# Mutating a minibinder against a DUF1905 domain-containing protein

The binder covers an exposed β-strand near the N-terminus of the target, a DUF1905 domain-containing protein from a Cryomorphaceae bacterium. This surface offers backbone hydrogen bonds and hydrophobic side chains, bordered by charged residues.

Target sequence: MHEEQKFLFIAPIQHDATHGGAWVKVPFDAKEVFGSGRPKVKAVFDGKVIYRGSLMRMGGPDYLLGVRKDVRKALHKSPGDEVEVVLSLDTEARIVEIPDILLTAFREHPEVEAYFRNMAYTHQREYVEYILSGKKEETRERRTRMTMETLLKELQK

Starting binder, 64 residues: MIEKEVEVTLTLEDGTEVSGKFRLYKNKDQIYVQDEESQENEEYQDALMRKAFKEFVKELKEEQ

Structure prediction before any mutation:
């Protein structure tokens, strides 16, 4: 099951006169919510200005969403003004490249491939990293077999 | 921190009702809304979410 979660919040545009630039604070732990320390997100400001990019941190606990000058101009807003943000992961750029060793294994089990491709990105990435982190070819082959066995069991439940 | 679930309904100009379920959070001075169910009507999901947000803000002010 694929779920894309959206978040809506309102926040004031902050700026740093010393470094330049403007941002809003994200009101939740983006790593816990999105699974990444630098998630690529889609933001819609005031229901009309779309931004795609990564969240950032500036040495503190808060995740920040940049509000660039061109965005502020389009919104007719300045630092100190509040903006509505609808925020979600940018899933259009989150495709796991399936390694050849796993693609080869899928050829004998197309039902497993379909199951794998419908998994959440995070789960797909975990399997691929498990396989590819093996330094020896023998290890990667064994991990691929174990992955296929696990997926077959999950599919047959 | 406050966390609750709500179901929000909009009545369209033709009388049709659309609904969505949302989770509401308050974290210090910030509140935010998360959708829980994305499948009923993508066209109106943002409008439903804004309604959920506005109703939550109103509810919190009435507690003062």

The binder's third strand pairs with the target's, Val33 to target Leu8 and Asp35 to target Lys6. Binder Tyr32 rests against target Phe7, Pro27 and Phe28, while the binder's helix covers Lys6, Leu8, Ile10 and Glu84.

All structures and changes in binding described here are computed, and none has been measured. Each step mutates the binder and is compared with the parent sequence, the best design up to that point.

## Step 1: Arg50 to His

Changing Arg50 to His in the helix weakens the modelled interaction. Both residues touch target Leu8 and Glu84, but the salt bridge to Glu84 becomes a hydrogen bond. Histidine is shorter and mostly uncharged, so it probably complements the carboxylate less well.

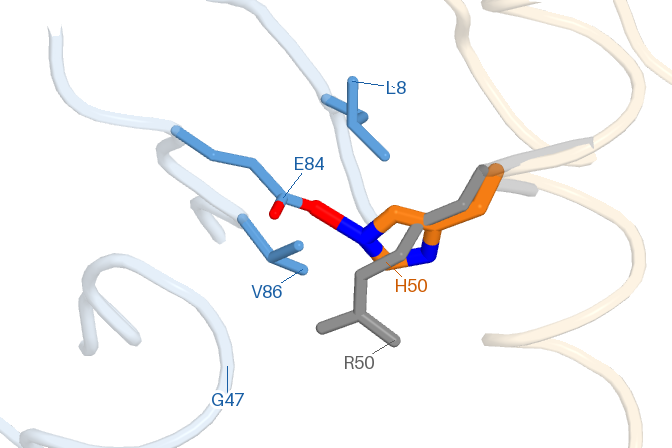
Arg50 to His near target Leu8 and Glu84, with the old side chain gray, the new one orange and target residues blue. Only one of the repeated predictions is pictured each time, with dashes for its possible hydrogen bonds; only those that persist from model to model count as bonds in the text.

## Step 2: Gln34 to His

Gln34 to His, on the pairing strand, is predicted to be neutral. Histidine preserves the hydrogen bond to target Gln5 and the contact with Phe7. It adds packing against Gln5, while binder Asn27 and Asp35 lose some contacts. The parent sequence stays.

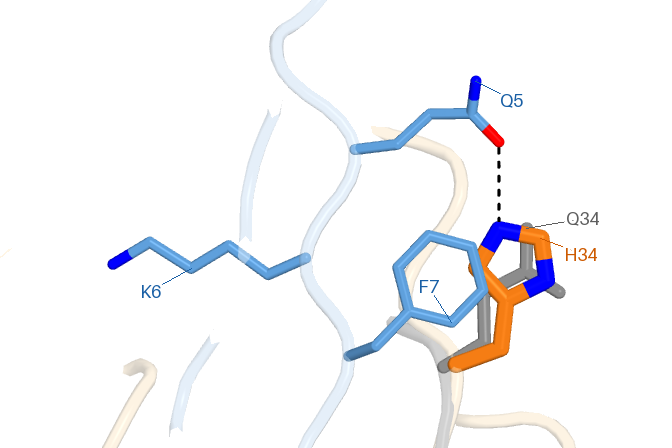
Gln34 to His beside target Gln5, Lys6 and Phe7.

## Step 3: Ile31 to Met, Val33 to His, Asp35 to Glu, Arg50 to Gln

Combining Ile31 to Met, Val33 to His, Asp35 to Glu and Arg50 to Gln is predicted to be strongly deleterious. No reliable complex emerges. The set alters the pairing strand and removes the charge facing target Glu84, but no single mutation can be blamed.

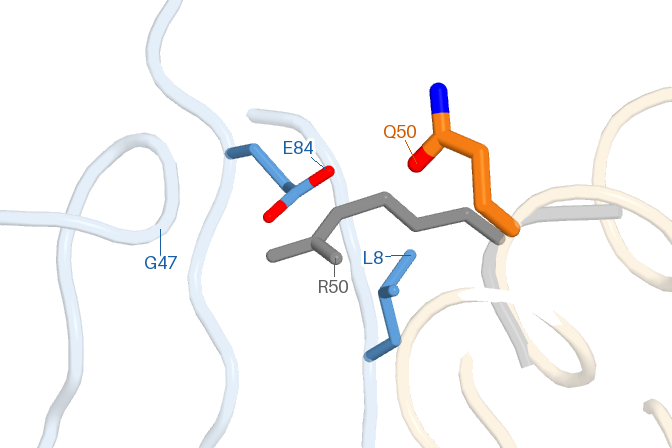
Arg50 to Gln, overlaid on the parent's pose, near target Leu8 and Glu84.

## Step 4: Gln34 to Trp

With Gln34 changed to Trp, the modelled interaction gets weaker. Tryptophan still engages target Gln5 and Phe7, and binder Asn27 and Asp35 lose the same contacts as with histidine. Its bulk may fit poorly, though the contacts do not explain the difference.

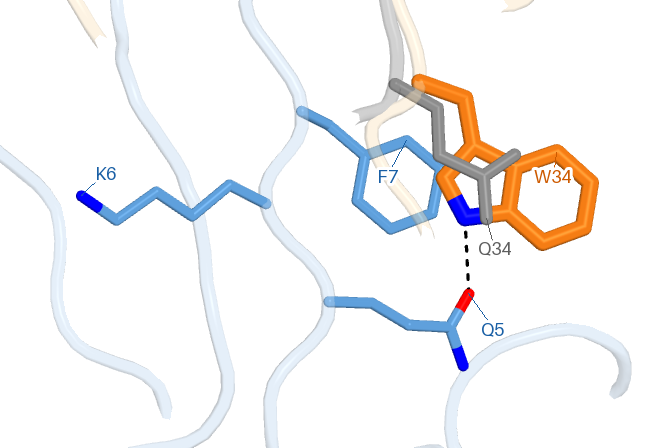
Gln34 to Trp beside target Gln5, Lys6 and Phe7.

## Step 5: Asn27 to Gln, Gln45 to His, Met49 to Glu, Arg50 to Thr

Asn27 to Gln, Gln45 to His, Met49 to Glu and Arg50 to Thr together make the modelled interaction much weaker. The binder's placement becomes uncertain. Putting a carboxylate by target Leu8 and removing Glu84's positive partner are plausible causes, untested separately here.

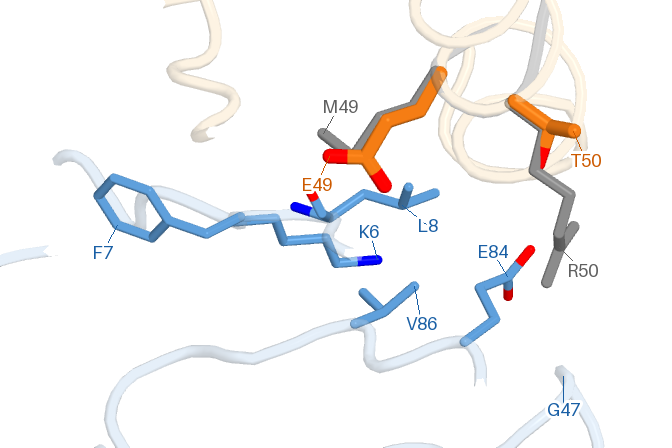
Arg50 to Thr and Met49 to Glu, overlaid on the parent's pose, near target Lys6, Leu8 and Glu84.

## Step 6: Asn27 to Leu, Gln30 to Asp, Val33 to Glu, Gln34 to Val

A strongly deleterious effect is predicted for Asn27 to Leu, Gln30 to Asp, Val33 to Glu and Gln34 to Val together. The model finds no dependable arrangement. Leucine and valine side chains cannot hydrogen-bond to target Pro27 and Gln5, and the new acids may unsettle the strand, but these effects are inseparable.

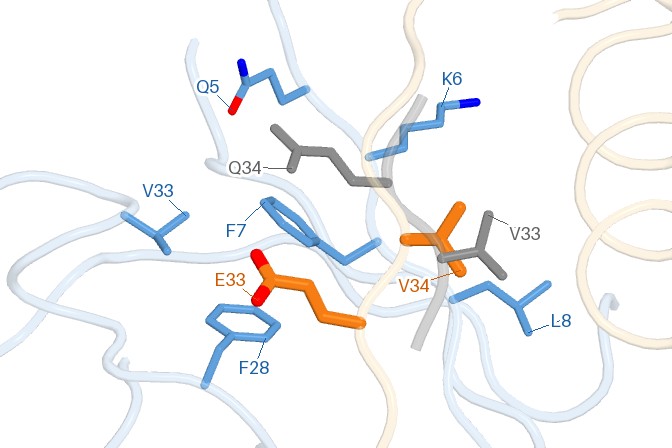
Binder Val33 to Glu and Gln34 to Val, overlaid on the parent's pose, near target Gln5, Phe7 and Leu8.

## Step 7: Asp35 to Glu

Lengthening Asp35 to Glu leaves the modelled interaction about the same. Contacts with target Lys6 persist and a backbone hydrogen bond to Gln5 appears, while binder Arg50 leaves Leu8. Main-chain pairing probably explains this tolerance, and the parent sequence stays.

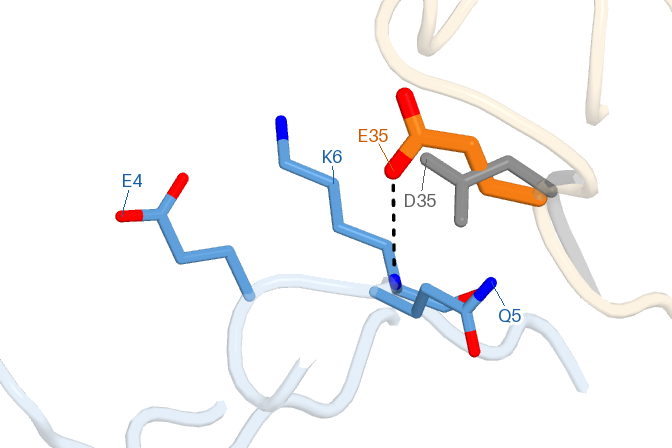
Asp35 to Glu beside target Glu4, Gln5 and Lys6.

## Step 8: Phe53 to Arg

Phe53 to Arg, in the helix, is predicted to be beneficial and is carried forward. Phenylalanine touches target Leu8 and Ile10, whereas arginine keeps only Ile10 in this model. Elsewhere, binder Gln45 gains a hydrogen bond to Lys6 and Asp46 meets Val86, while Asn27 and Arg50 lose contacts. Arginine's aliphatic stem can cover Ile10 with its charge in solvent, so the gain may reflect a resettled helix.

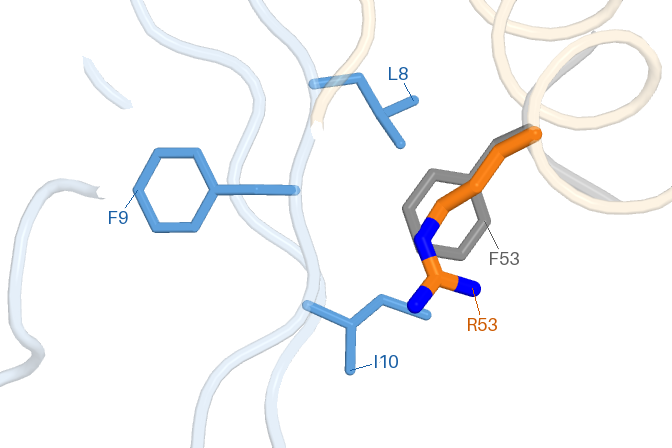
Phe53 to Arg near target Leu8, Phe9 and Ile10.

## Step 9: Ile31 to Leu

The modelled interaction weakens when Ile31 becomes Leu. Isoleucine only grazes target Phe9, and leucine's contacts with Leu8, Phe9 and Ile10 are equally marginal, so they offer no explanation. The β-branched isoleucine may support the binder's strand better.

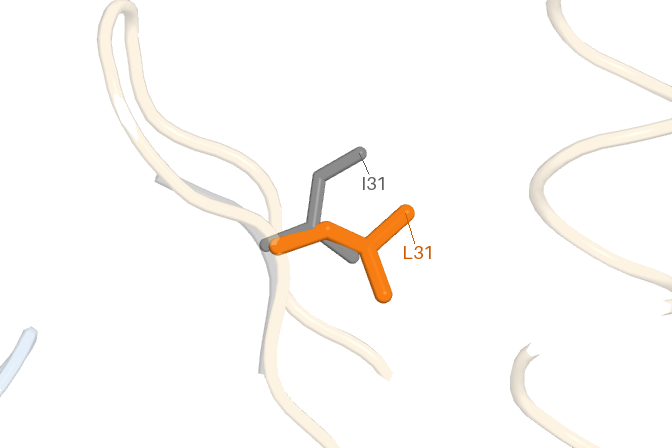
Ile31 to Leu, with no target residue close enough to draw.

## Step 10: Met49 to Val

Met49 to Val is predicted to be strongly deleterious. Methionine reaches from the helix to target Lys6, Phe7 and Leu8, and with valine no trustworthy complex forms. Valine is probably too short to fill this space, and it also favors helices less.

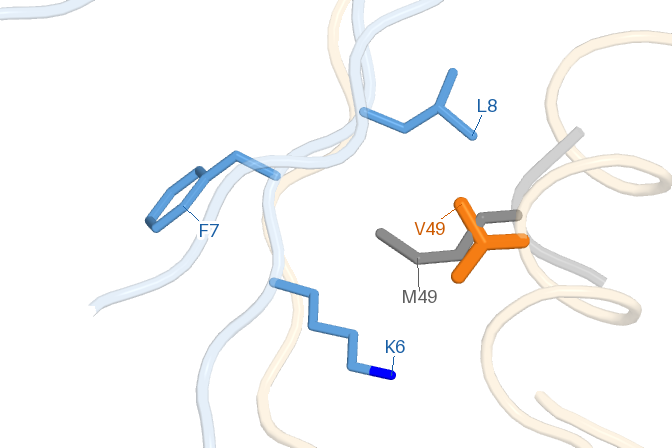
Met49 to Val facing target Lys6, Phe7 and Leu8.

## Step 11: Asp35 to Ser

Asp35 to Ser strengthens the modelled interaction and joins the parent sequence. Serine retains main-chain pairing with target Lys6 and adds a hydrogen bond to its backbone, although binder Gln45 loses contact with Lys6. Aspartate and glutamate make that bond in earlier models too, so the gain may instead come from placing a small, uncharged residue near target Glu3 and Glu4.

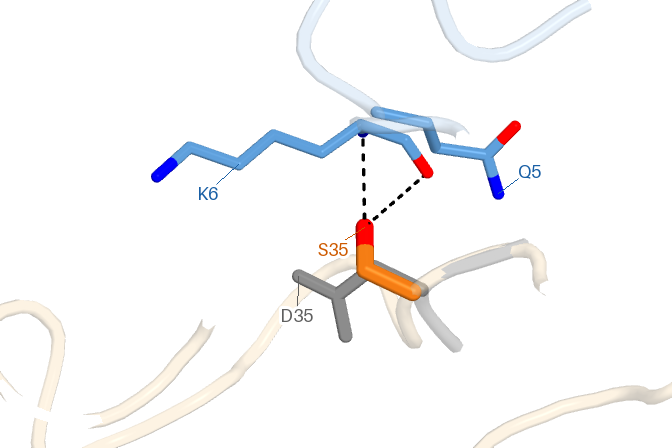
Asp35 to Ser beside target Gln5 and Lys6.

## Step 12: Gln34 to His

In the new parent sequence, Gln34 to His is again predicted to be neutral. Histidine maintains the contacts with target Gln5 and Phe7, while binder Ser35 loses its extra hydrogen bond. Glutamine stays.

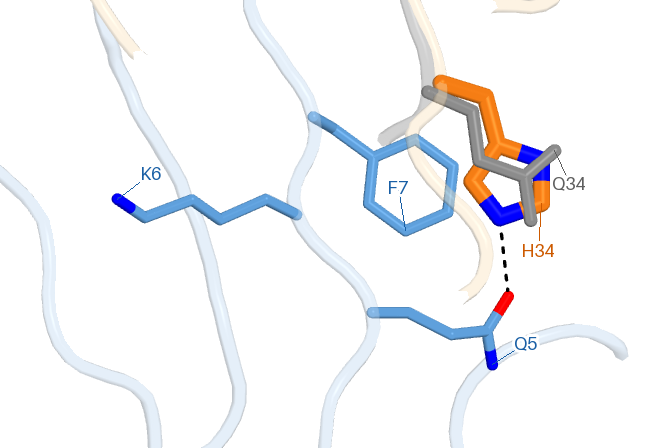
Gln34 to His near target Gln5, Lys6 and Phe7.

## Step 13: Gln34 to His, Gln39 to Asn, Glu40 to Leu, Asp46 to Val

With Gln34 to His, Gln39 to Asn, Glu40 to Leu and Asp46 to Val, the modelled interaction gets stronger, and all four are carried forward. Val46 gives up aspartate's salt bridge with target Lys6 but offers Val86 a hydrophobic partner. In the loop, Asn39 makes no steady contact and Leu40 only brushes target Glu3.

Binder Ser38 now pairs with the backbone of Glu3, and Glu37 lies against target Glu4 despite their like charges. Removing two acids may let the loop approach this acidic segment. His34 alone is predicted to be neutral, and the other contributions cannot be separated.

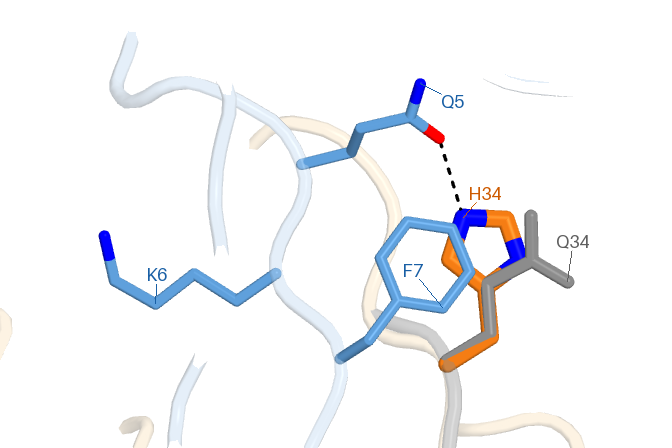
Gln34 to His, with the old binder overlaid on the new pose, near target Gln5, Lys6 and Phe7.

## Step 14: Glu42 to Asp

Shortening binder Glu42 to Asp has little effect on the modelled interaction. Aspartate keeps the salt bridge to target Lys6, loses the one to target Lys42 and sits near the like-charged Glu3. The Lys42 bridge therefore seems dispensable, though glutamate stays.

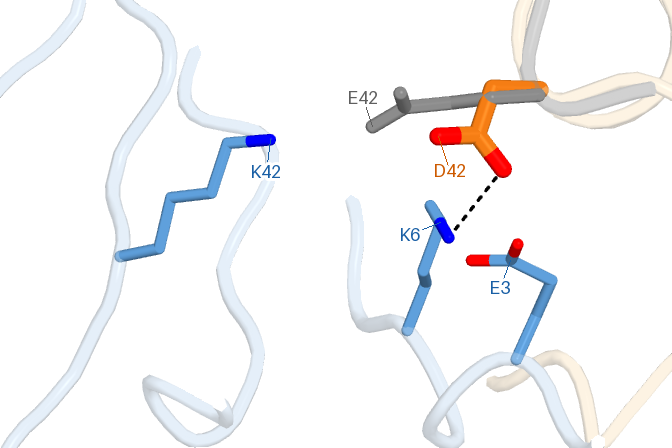
Binder Glu42 to Asp near target Glu3, Lys6 and Lys42.

## Step 15: Met49 to Phe

Met49 to Phe makes the modelled interaction much weaker. The ring touches target Lys6 and Leu8 but misses Phe7, and binder Glu37 and Ser38 lose their contacts with Glu4 and Glu3. Taken with valine, this suggests that the site needs methionine's length and flexibility as well as its hydrophobicity.

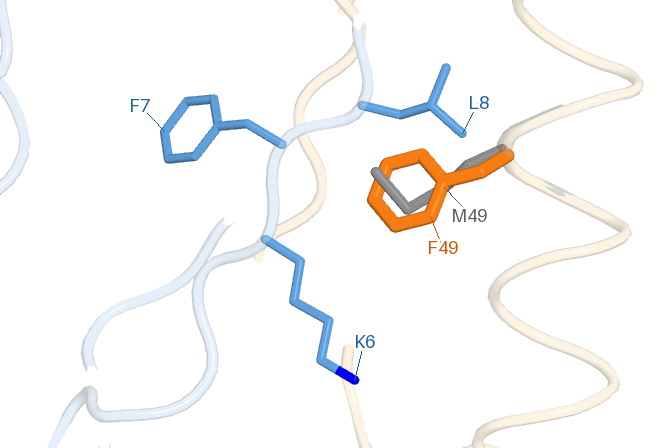
Met49 to Phe facing target Lys6, Phe7 and Leu8.

## Step 16: Gln45 to Asn

The predicted effect of Gln45 to Asn is neutral. The shorter helix residue nearly loses touch with target Lys6, while binder Val33 gains contact with Leu8. This position appears peripheral, and the parent sequence stays.

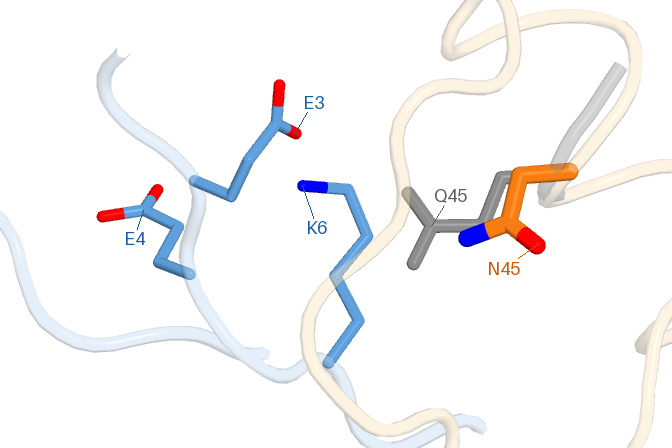
Gln45 to Asn near target Glu3, Glu4 and Lys6.

## The final design

The best design comes from step 13 and carries Gln34 to His, Asp35 to Ser, Gln39 to Asn, Glu40 to Leu, Asp46 to Val and Phe53 to Arg. Its modelled interaction is much stronger than the starting binder's, and its interface is predicted with confidence.

Final sequence: MIEKEVEVTLTLEDGTEVSGKFRLYKNKDQIYVHSEESNLNEEYQVALMRKARKEFVKELKEEQ

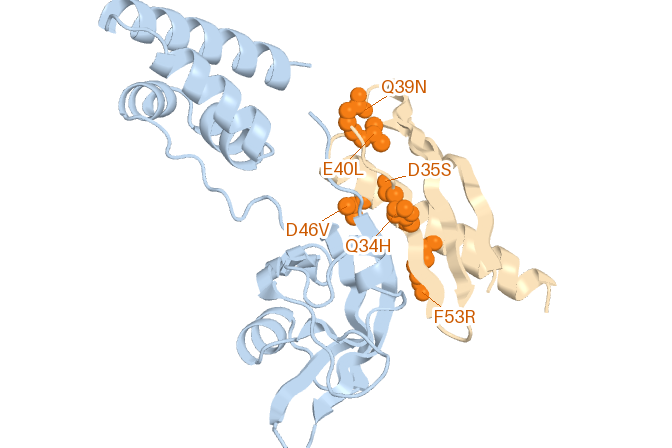
The final complex, with the target pale blue, the binder pale orange and side chains that differ from the start as orange spheres.

## What this target wants from a binder

The predictions favor backbone pairing from binder Val33, Ser35 and Ser38 to target Leu8, Lys6 and Glu3. Along the strand, they prefer isoleucine at 31, glutamine or histidine at 34, and serine at 35. Tyr32 covers target Phe7, Pro27 and Phe28 but is never varied.

On the helix, they favor flexible Met49 over target Lys6 to Leu8, positive Arg50 against Glu84, and long-stemmed Arg53 at Ile10. Either acid at 42 can serve target Lys6. Val46 and a less acidic loop are supported only in combination.

The predictions argue against valine or phenylalanine at 49, histidine at 50, tryptophan at 34 and leucine at 31, and they call for caution when changing several central contacts at once.